A binder to this site on a response regulatory domain-containing protein from Sphingobacterium faced a mixed chemical problem. Flexible methionines and other nonpolar side chains formed a helical surface, bordered by polar and charged groups that are costly to take out of water without a partner.

Target sequence: MDTKSKCKIVYADDAMIHHVMMKAMAQSHSLDLVYCASNGRDLINYLIEHPKTLPEVCILDLHMPILNGIETAKIVRDKFPSIRIFGLTSSSDESERIEMLAGGVEQIFSKEDMSALLQQIC

Starting minibinder, 67 residues: SLRARRERRLKTLQEDHRLVVKFDKEVAARPEGVPTKKQRAENAQVFKEIKKGLRKEIKETKALLGL

Here is the predicted structure of the unmutated complex.
């Protein structure tokens, strides 16, 4: 019998309503959403403070205060290379999406495609 | 301007409402047992409250815009 722990993920987005939606959706996909950060700095601090229990996947909104998704992705890539990074954003700005990919984001989904993202990670 | 801020706010609220409606249906359509019956009931209640709050805020923002 396979006994597997759930895949651990973290999410950063500056809107509480998006955190609530992600929590419900992650449950429906059998994913362990261990932390929702309100911005990129909050996410980075969480990862630094929990080095022995790093998530497998980090999901980033693009537009966040203090440290945005592009800046956050670069730091996660450099400091936590084991973590796969995905974008989940409402932005349609192609240059910003290109910057996210250049910063280490593996793939970017629009927020309406959250289920597609959650189905393919882990 | 104040009107431009309110127009952007309204668009954000309407998008969030559209997303909540979409995700509520997607969660409800998952096979029984994933999530559990208890989790489904909790999520349904959460989505209900979110939709209620968004509808109220959309109505208020539209009124401020004269819509």
């Amino acid at each position: 019998m396979d006994t597997k722990s759930k895949c651990k993920i973290v999410y950063a987005d500056d809107a509480m309503i998006h955190h609530v939606m992600m929590k419900a959706m992650a449950q429906s996909h059998s994913l362990d959403l261990v932390y929702c950060a309100s911005n990129g700095r909050d996410l980075i601090n969480y990862l630094i403070e929990h080095p022995k229990t790093l998530p497998e996947v980090c999901i980033l909104d693009l537009h966040m205060p203090i440290l945005n998704g592009i800046e956050t992705a670069k730091i996660v890539r450099d400091k936590f290379p084991s973590i796969r990074i995905f974008g989940l954003t409402s932005s349609s700005d192609e240059s910003e999406r290109i910057e996210m990919l250049a910063g280490g984001v593996e793939q970017i989904f629009s927020k309406e495609d959250m289920s597609a993202l959650l189905q393919q990670i882990c | 301007s104040l009107r431009a801020r309110r127009e952007r706010r309204l668009k954000t609220l309407q998008e969030d409402h559209r997303l909540v409606v979409k995700f509520d249906k997607e969660v409800a359509a998952r096979p029984e047992g994933v999530p559990t019956k208890k989790q489904r009931a909790e999520n349904a209640q959460v989505f209900k409250e979110i939709k209620k709050g968004l509808r109220k805020e959309i109505k208020e923002t539209k009124a401020l815009l004269g819509l």

Structures and outcomes alike were computed, and none was confirmed by experiment. The binder met the target through two helices and the loop between them. Each variant was made from the current lead, initially the starting design, and compared with it.

## Variant 1: K22H

K22H scored below the starting design and was not kept. In binder helix 1, Lys22 had rested against target Glu112, whereas histidine hydrogen-bonded to that residue's backbone. A long, positive side chain may suit this acidic neighbour better than a shorter, mostly neutral ring.

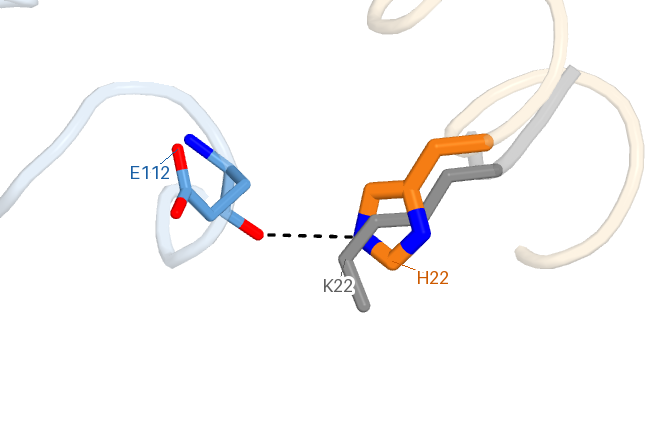
K22H beside target Glu112, with the old side chain in gray, the new one in orange and the target in blue. The close-ups each come from a single predicted structure, whose polar contacts are dashed; a bond that most other predictions lack is treated as absent in the text.

## Variant 2: F23Q

F23Q was predicted to weaken binding greatly and was discarded. Phe23, in binder helix 1, had lain against target Met21, Met25, Glu112 and Met114. Glutamine still reached the methionines but lost Glu112, and its polar amide was probably a poor match for such nonpolar surroundings.

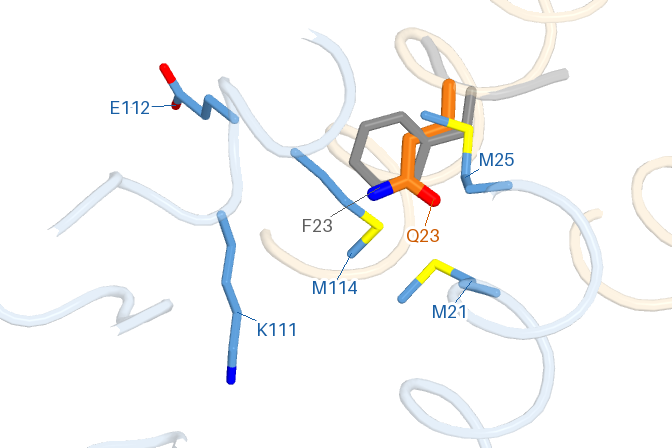
F23Q among target Met21, Met25, Glu112 and Met114.

## Variant 3: E26D

E26D outperformed the starting design in silico and became the current lead. Glu26 in binder helix 1 had only grazed target Met25 and Ser115, while the shorter aspartate settled against Ser115. Binder Lys22 gained a hydrogen bond to the target's Glu112 backbone, and binder Phe23 and Ile50 reached target Lys111 and Met21, respectively. With the charge unchanged, a closer fit may have outweighed the loss of binder Arg18's salt bridge to Glu112.

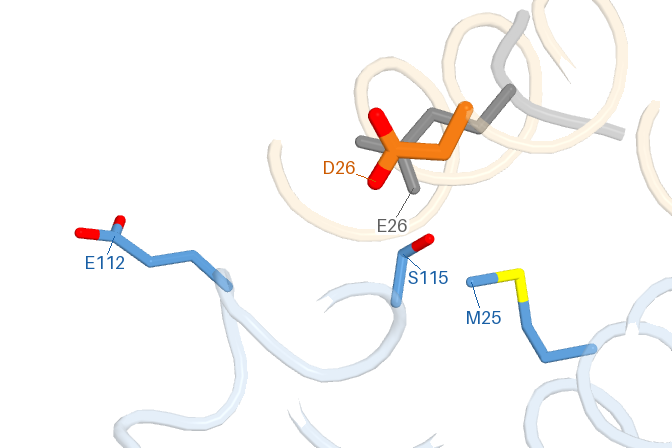
E26D with target Met25, Glu112 and Ser115.

## Variant 4: F23I and F47W

Together, F23I and F47W ranked far lower than the current lead, and neither was kept. Binder Ile23 held the target methionines but gave up Lys111 and Glu112. In binder helix 2, Trp47 added target Met21 to the existing Ala24 contact, while binder Pro35 and Asn43 drew away from target Ser28 and Ala24, respectively. The bulkier ring may have shifted the binder, but the substitutions were not separated.

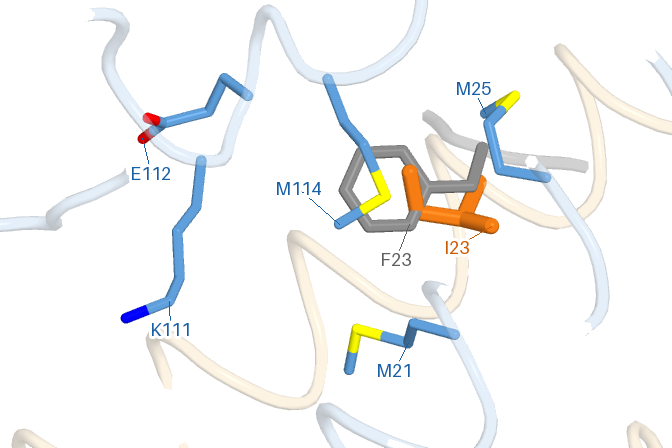
F23I with target Met21, Met25, Lys111, Glu112 and Met114.

## Variant 5: V20T and K22E

With V20T and K22E, both in binder helix 1, the modelled interaction became much weaker, and the pair was dropped. Threonine, like valine, only brushed target Met21. Glu22 lost the lysine's hold on target Glu112, including the backbone hydrogen bond. Repulsion between the glutamates is a plausible cause, although a cost from threonine cannot be excluded.

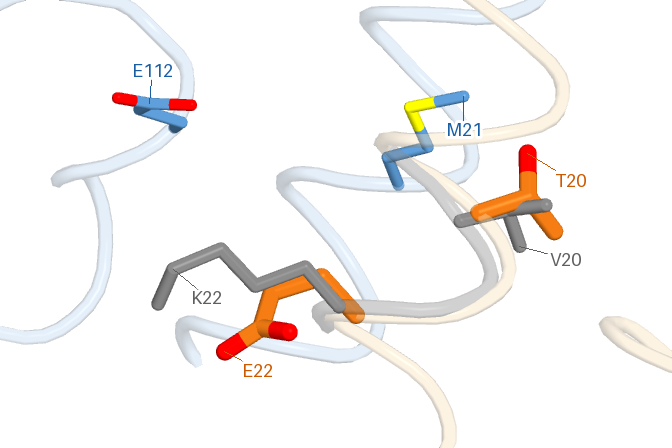
K22E and V20T with target Met21 and Glu112.

## Variant 6: R30N and E42S

The variant carrying R30N and E42S scored far below the current lead and was set aside. In the binder loop, Arg30 had hydrogen-bonded to the backbone of target Ser28 and leaned on His29; asparagine made only glancing contacts there. Position 42 in binder helix 2 had no lasting target contact in either form, which suggests that the loop change mattered more.

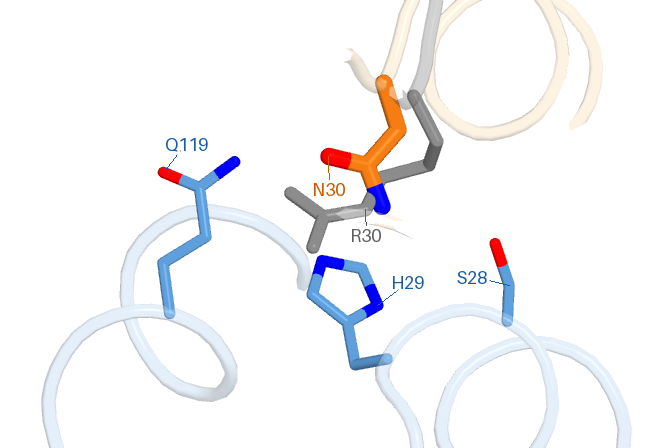
R30N near target Ser28, His29 and Gln119.

## Variant 7: F23E and E42P

F23E with E42P underperformed heavily in silico and was not carried forward. The binder could not be placed reliably, so no new contacts could be read. A charge facing the target methionines and a proline within binder helix 2 could each have been disruptive.

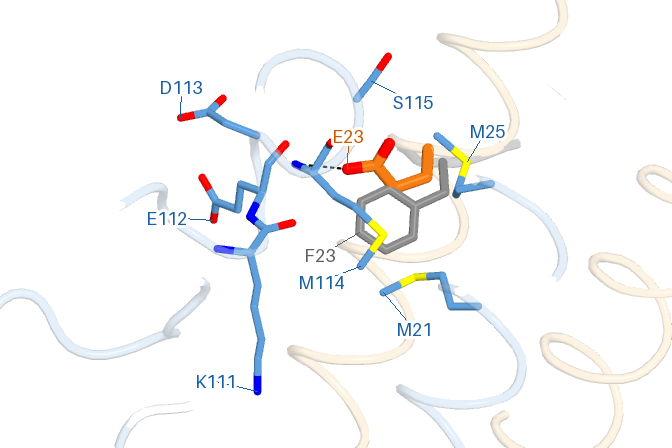
F23E with target Met21, Met25 and the stretch from Lys111 to Ser115.

## Variant 8: R30A and P35M

R30A and P35M together were predicted to strengthen binding, and both joined E26D in the current lead. In the binder loop, Ala30 sat against target Ser28 without arginine's hydrogen bond, and Met35 extended proline's Ser28 contact to target Gln27. Binder Leu19, Asp26 and Val27 gained contacts with target Met21, Met25 and Ala24, respectively, while some contacts around target Lys111 to Ser115 lapsed. The pair may have seated the binder better on the nonpolar helical face.

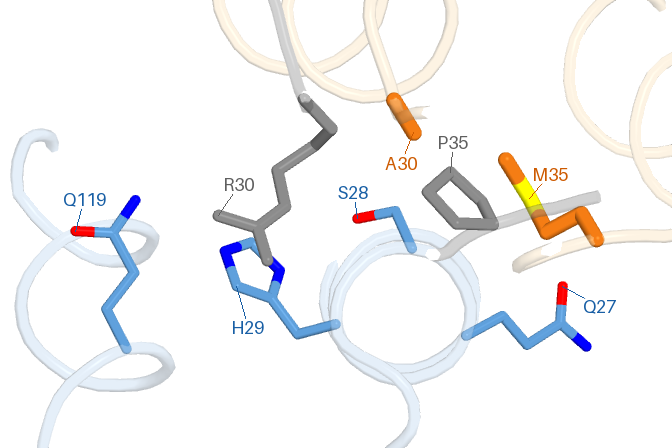
R30A and P35M with target Gln27, Ser28, His29 and Gln119.

## Variant 9: A30N

A30N made the modelled interaction much weaker, so alanine stayed. Asparagine hydrogen-bonded to the backbone of target Ser28, but binder Leu19 lost target Met21, and binder Val27 moved from target Ala24 to Ser28. Accommodating the amide in the loop apparently cost more in nonpolar contact than the new bond returned.

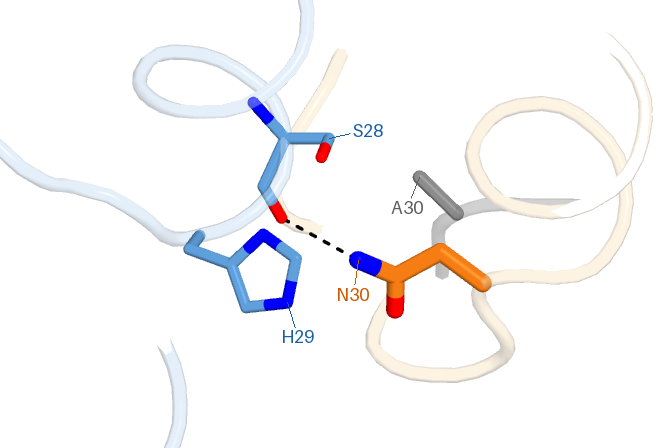
A30N beside target Ser28 and His29.

## Variant 10: L19M, D26M and M35H

Combining L19M, D26M and M35H gave a variant that ranked far lower, leaving the current lead unchanged. Binder Leu19 had touched target Met21, Lys111 and Glu112, binder Asp26 had met target Met25, and binder Met35 had covered target Gln27 and Ser28. No dependable bound arrangement emerged afterwards, so contacts could not show which substitution was responsible.

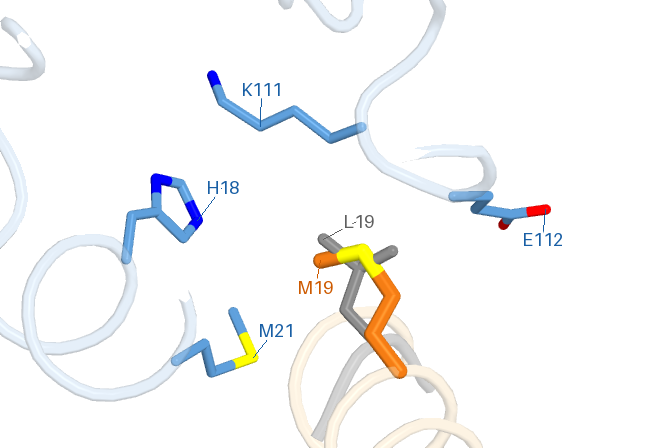
L19M with target His18, Met21, Lys111 and Glu112.

## Variant 11: E15N and R18H

E15N with R18H scored about level with the current lead and was not adopted. In binder helix 1, Asn15 lost a faint contact with target Ser90, while His18 lay against target Glu112 and hydrogen-bonded to it, where arginine had hardly reached. Such polar contacts may add little because water competes for them.

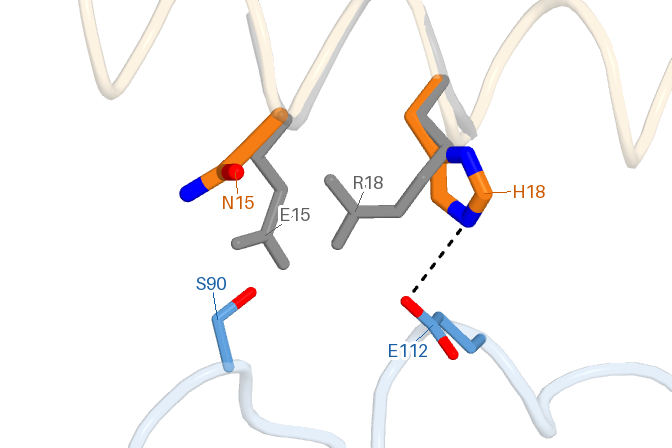
R18H and E15N with target Ser90 and Glu112.

## Variant 12: N43K

N43K was predicted to weaken binding sharply and was rejected. Like asparagine, lysine at this position in binder helix 2 touched target Ala24 and hydrogen-bonded to Gln27. However, binder Leu19, Ala30 and Met35 lost their contacts with target Met21, Ser28 and Gln27, respectively. The longer, charged side chain may have kept its own partners by displacing other parts of the binder.

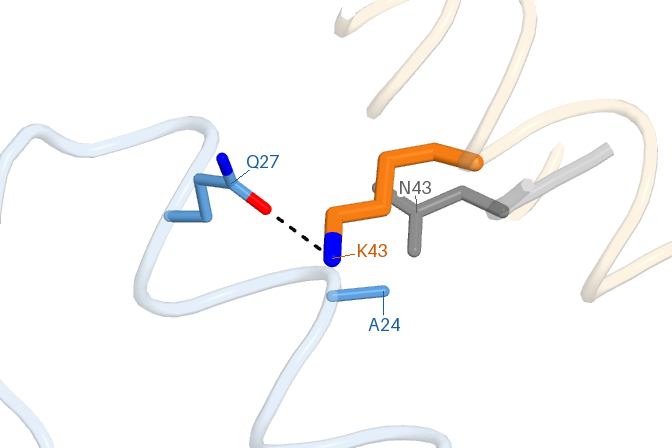
N43K beside target Ala24 and Gln27.

## Variant 13: E15T and F23I

E15T and F23I left the modelled interaction essentially unchanged, and neither was retained. Binder Thr15 lost the marginal contact with target Ser90. Binder Ile23 kept target Met21, Met25 and Met114 but not Glu112, and binder Phe47 gained Met21. An aromatic ring at position 23 therefore seemed dispensable here, and variant 4 may have suffered from F47W or from its different loop.

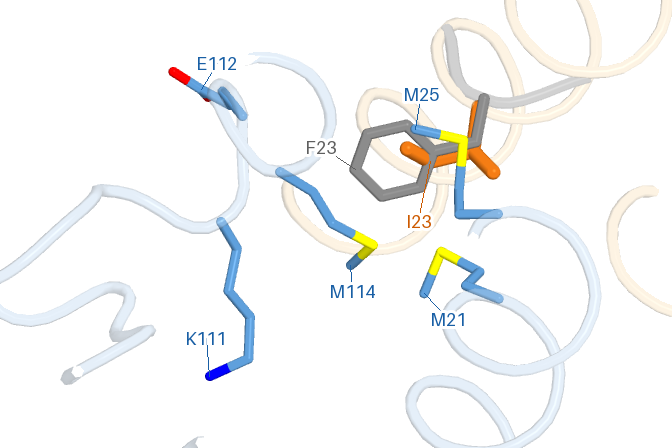
F23I among target Met21, Met25, Lys111, Glu112 and Met114.

## Variant 14: D26L

D26L ranked about the same as the current lead, which kept its aspartate. Either side chain rested on target Met25. Binder Lys22 regained its hydrogen bond to the target's Glu112 backbone, while binder Asp16 lost target Ile17. A negative charge at binder position 26 did not appear necessary.

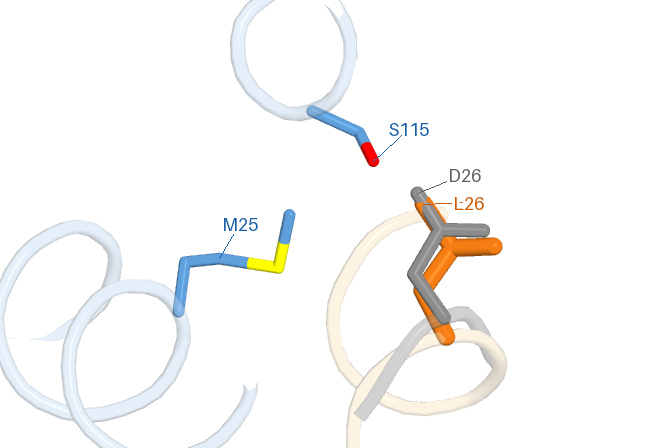
D26L with target Met25 and Ser115.

## Variant 15: D16Q, V20A and D26E

The combination of D16Q, V20A and D26E, all in binder helix 1, scored above the current lead and replaced it. Gln16 stayed on target Ile17 but lacked aspartate's hydrogen bond to target His18. Binder Ala20 only skimmed target Met21, where valine had contacted both Ile17 and Met21. Binder Glu26 remained on target Met25, and binder Phe47 gained Met21. The smaller alanine may have let helix 2 approach, but the contacts did not clearly explain the gain or single out a substitution.

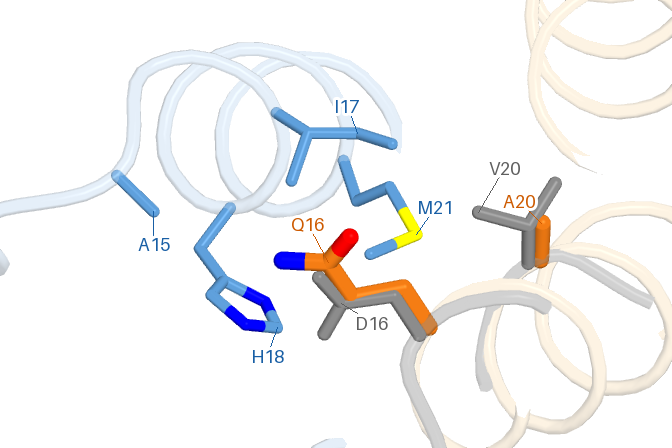
D16Q and V20A with target Ala15, Ile17, His18 and Met21.

## Variant 16: Q16W

Q16W made no appreciable difference to predicted binding, and glutamine was retained. Whereas binder Gln16 had touched only target Ile17, tryptophan spread over Ala15, Ile17 and His18 and hydrogen-bonded to His18. The wider coverage brought no evident benefit, suggesting that this end of the site was tolerant.

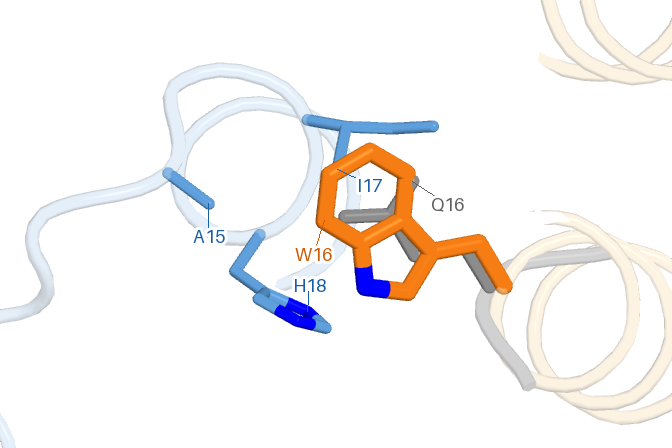
Q16W with target Ala15, Ile17 and His18.

## Variant 17: V34T

V34T performed on a par with the current lead in silico and was not taken up. Val34 in the binder loop had rested on target Ser28, while the similarly sized threonine only grazed Gln27, Ser28 and Ser30. A new contact between binder Gln39 and target Gln27 may have offset the looser fit.

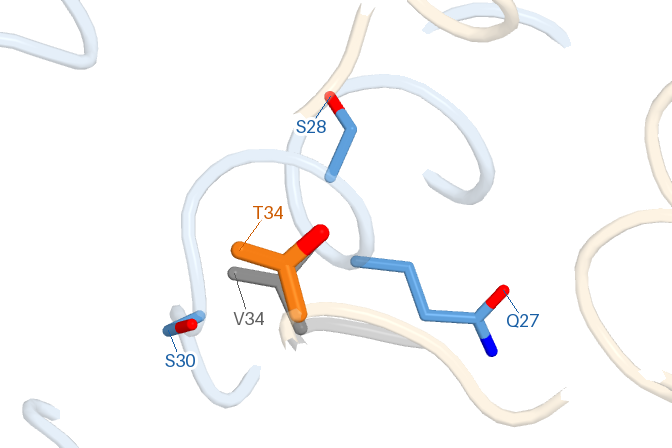
V34T near target Gln27, Ser28 and Ser30.

## The final design and the target's preferences

Variant 15 was the best overall and ranked far higher than the starting design, with a confidently predicted interface. It carried D16Q, V20A, R30A and P35M, position 26 having returned to glutamate.

Final sequence: SLRARRERRLKTLQEQHRLAVKFDKEVAAAPEGVMTKKQRAENAQVFKEIKKGLRKEIKETKALLGL

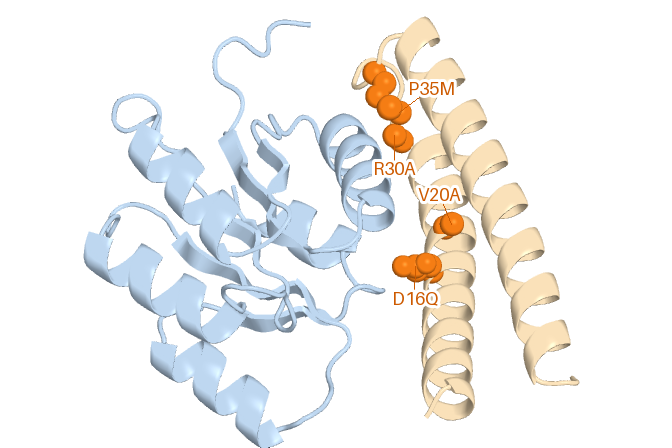
The whole final complex, with the target in pale blue, the binder in pale orange and side chains that differ from the start as orange spheres.

The predictions favored a nonpolar binder face over the target's methionines. Binder position 23 called for a sizeable hydrophobic side chain against target Met21, Met25 and Met114, either phenylalanine or, in one setting, isoleucine. Binder Leu19, Val27 and Phe47 extended this face across target Met21, Ala24 and Met25. Binder Ile50 and Leu54 covered target Ile17, although neither was varied.

Around that core, the predictions favored binder Lys22 beside target Glu112, a compact Asn43 hydrogen-bonded to target Gln27, and the loop pairing of Ala30 and Met35 against target Ser28. Binder positions 15, 16, 18 and 34 tolerated alternatives, alanine was enough at 20 in the final combination, and the preference at 26 seemed to depend on the surrounding sequence.

The computed rankings argued against a polar side chain at binder position 23, histidine at 22, asparagine at 30 and lysine at 43. Glutamate at 22, proline at 42 and tryptophan at 47 were also suspect, though tried only in combination. An added hydrogen bond was no guarantee of stronger predicted binding, particularly when nonpolar contacts were lost with it.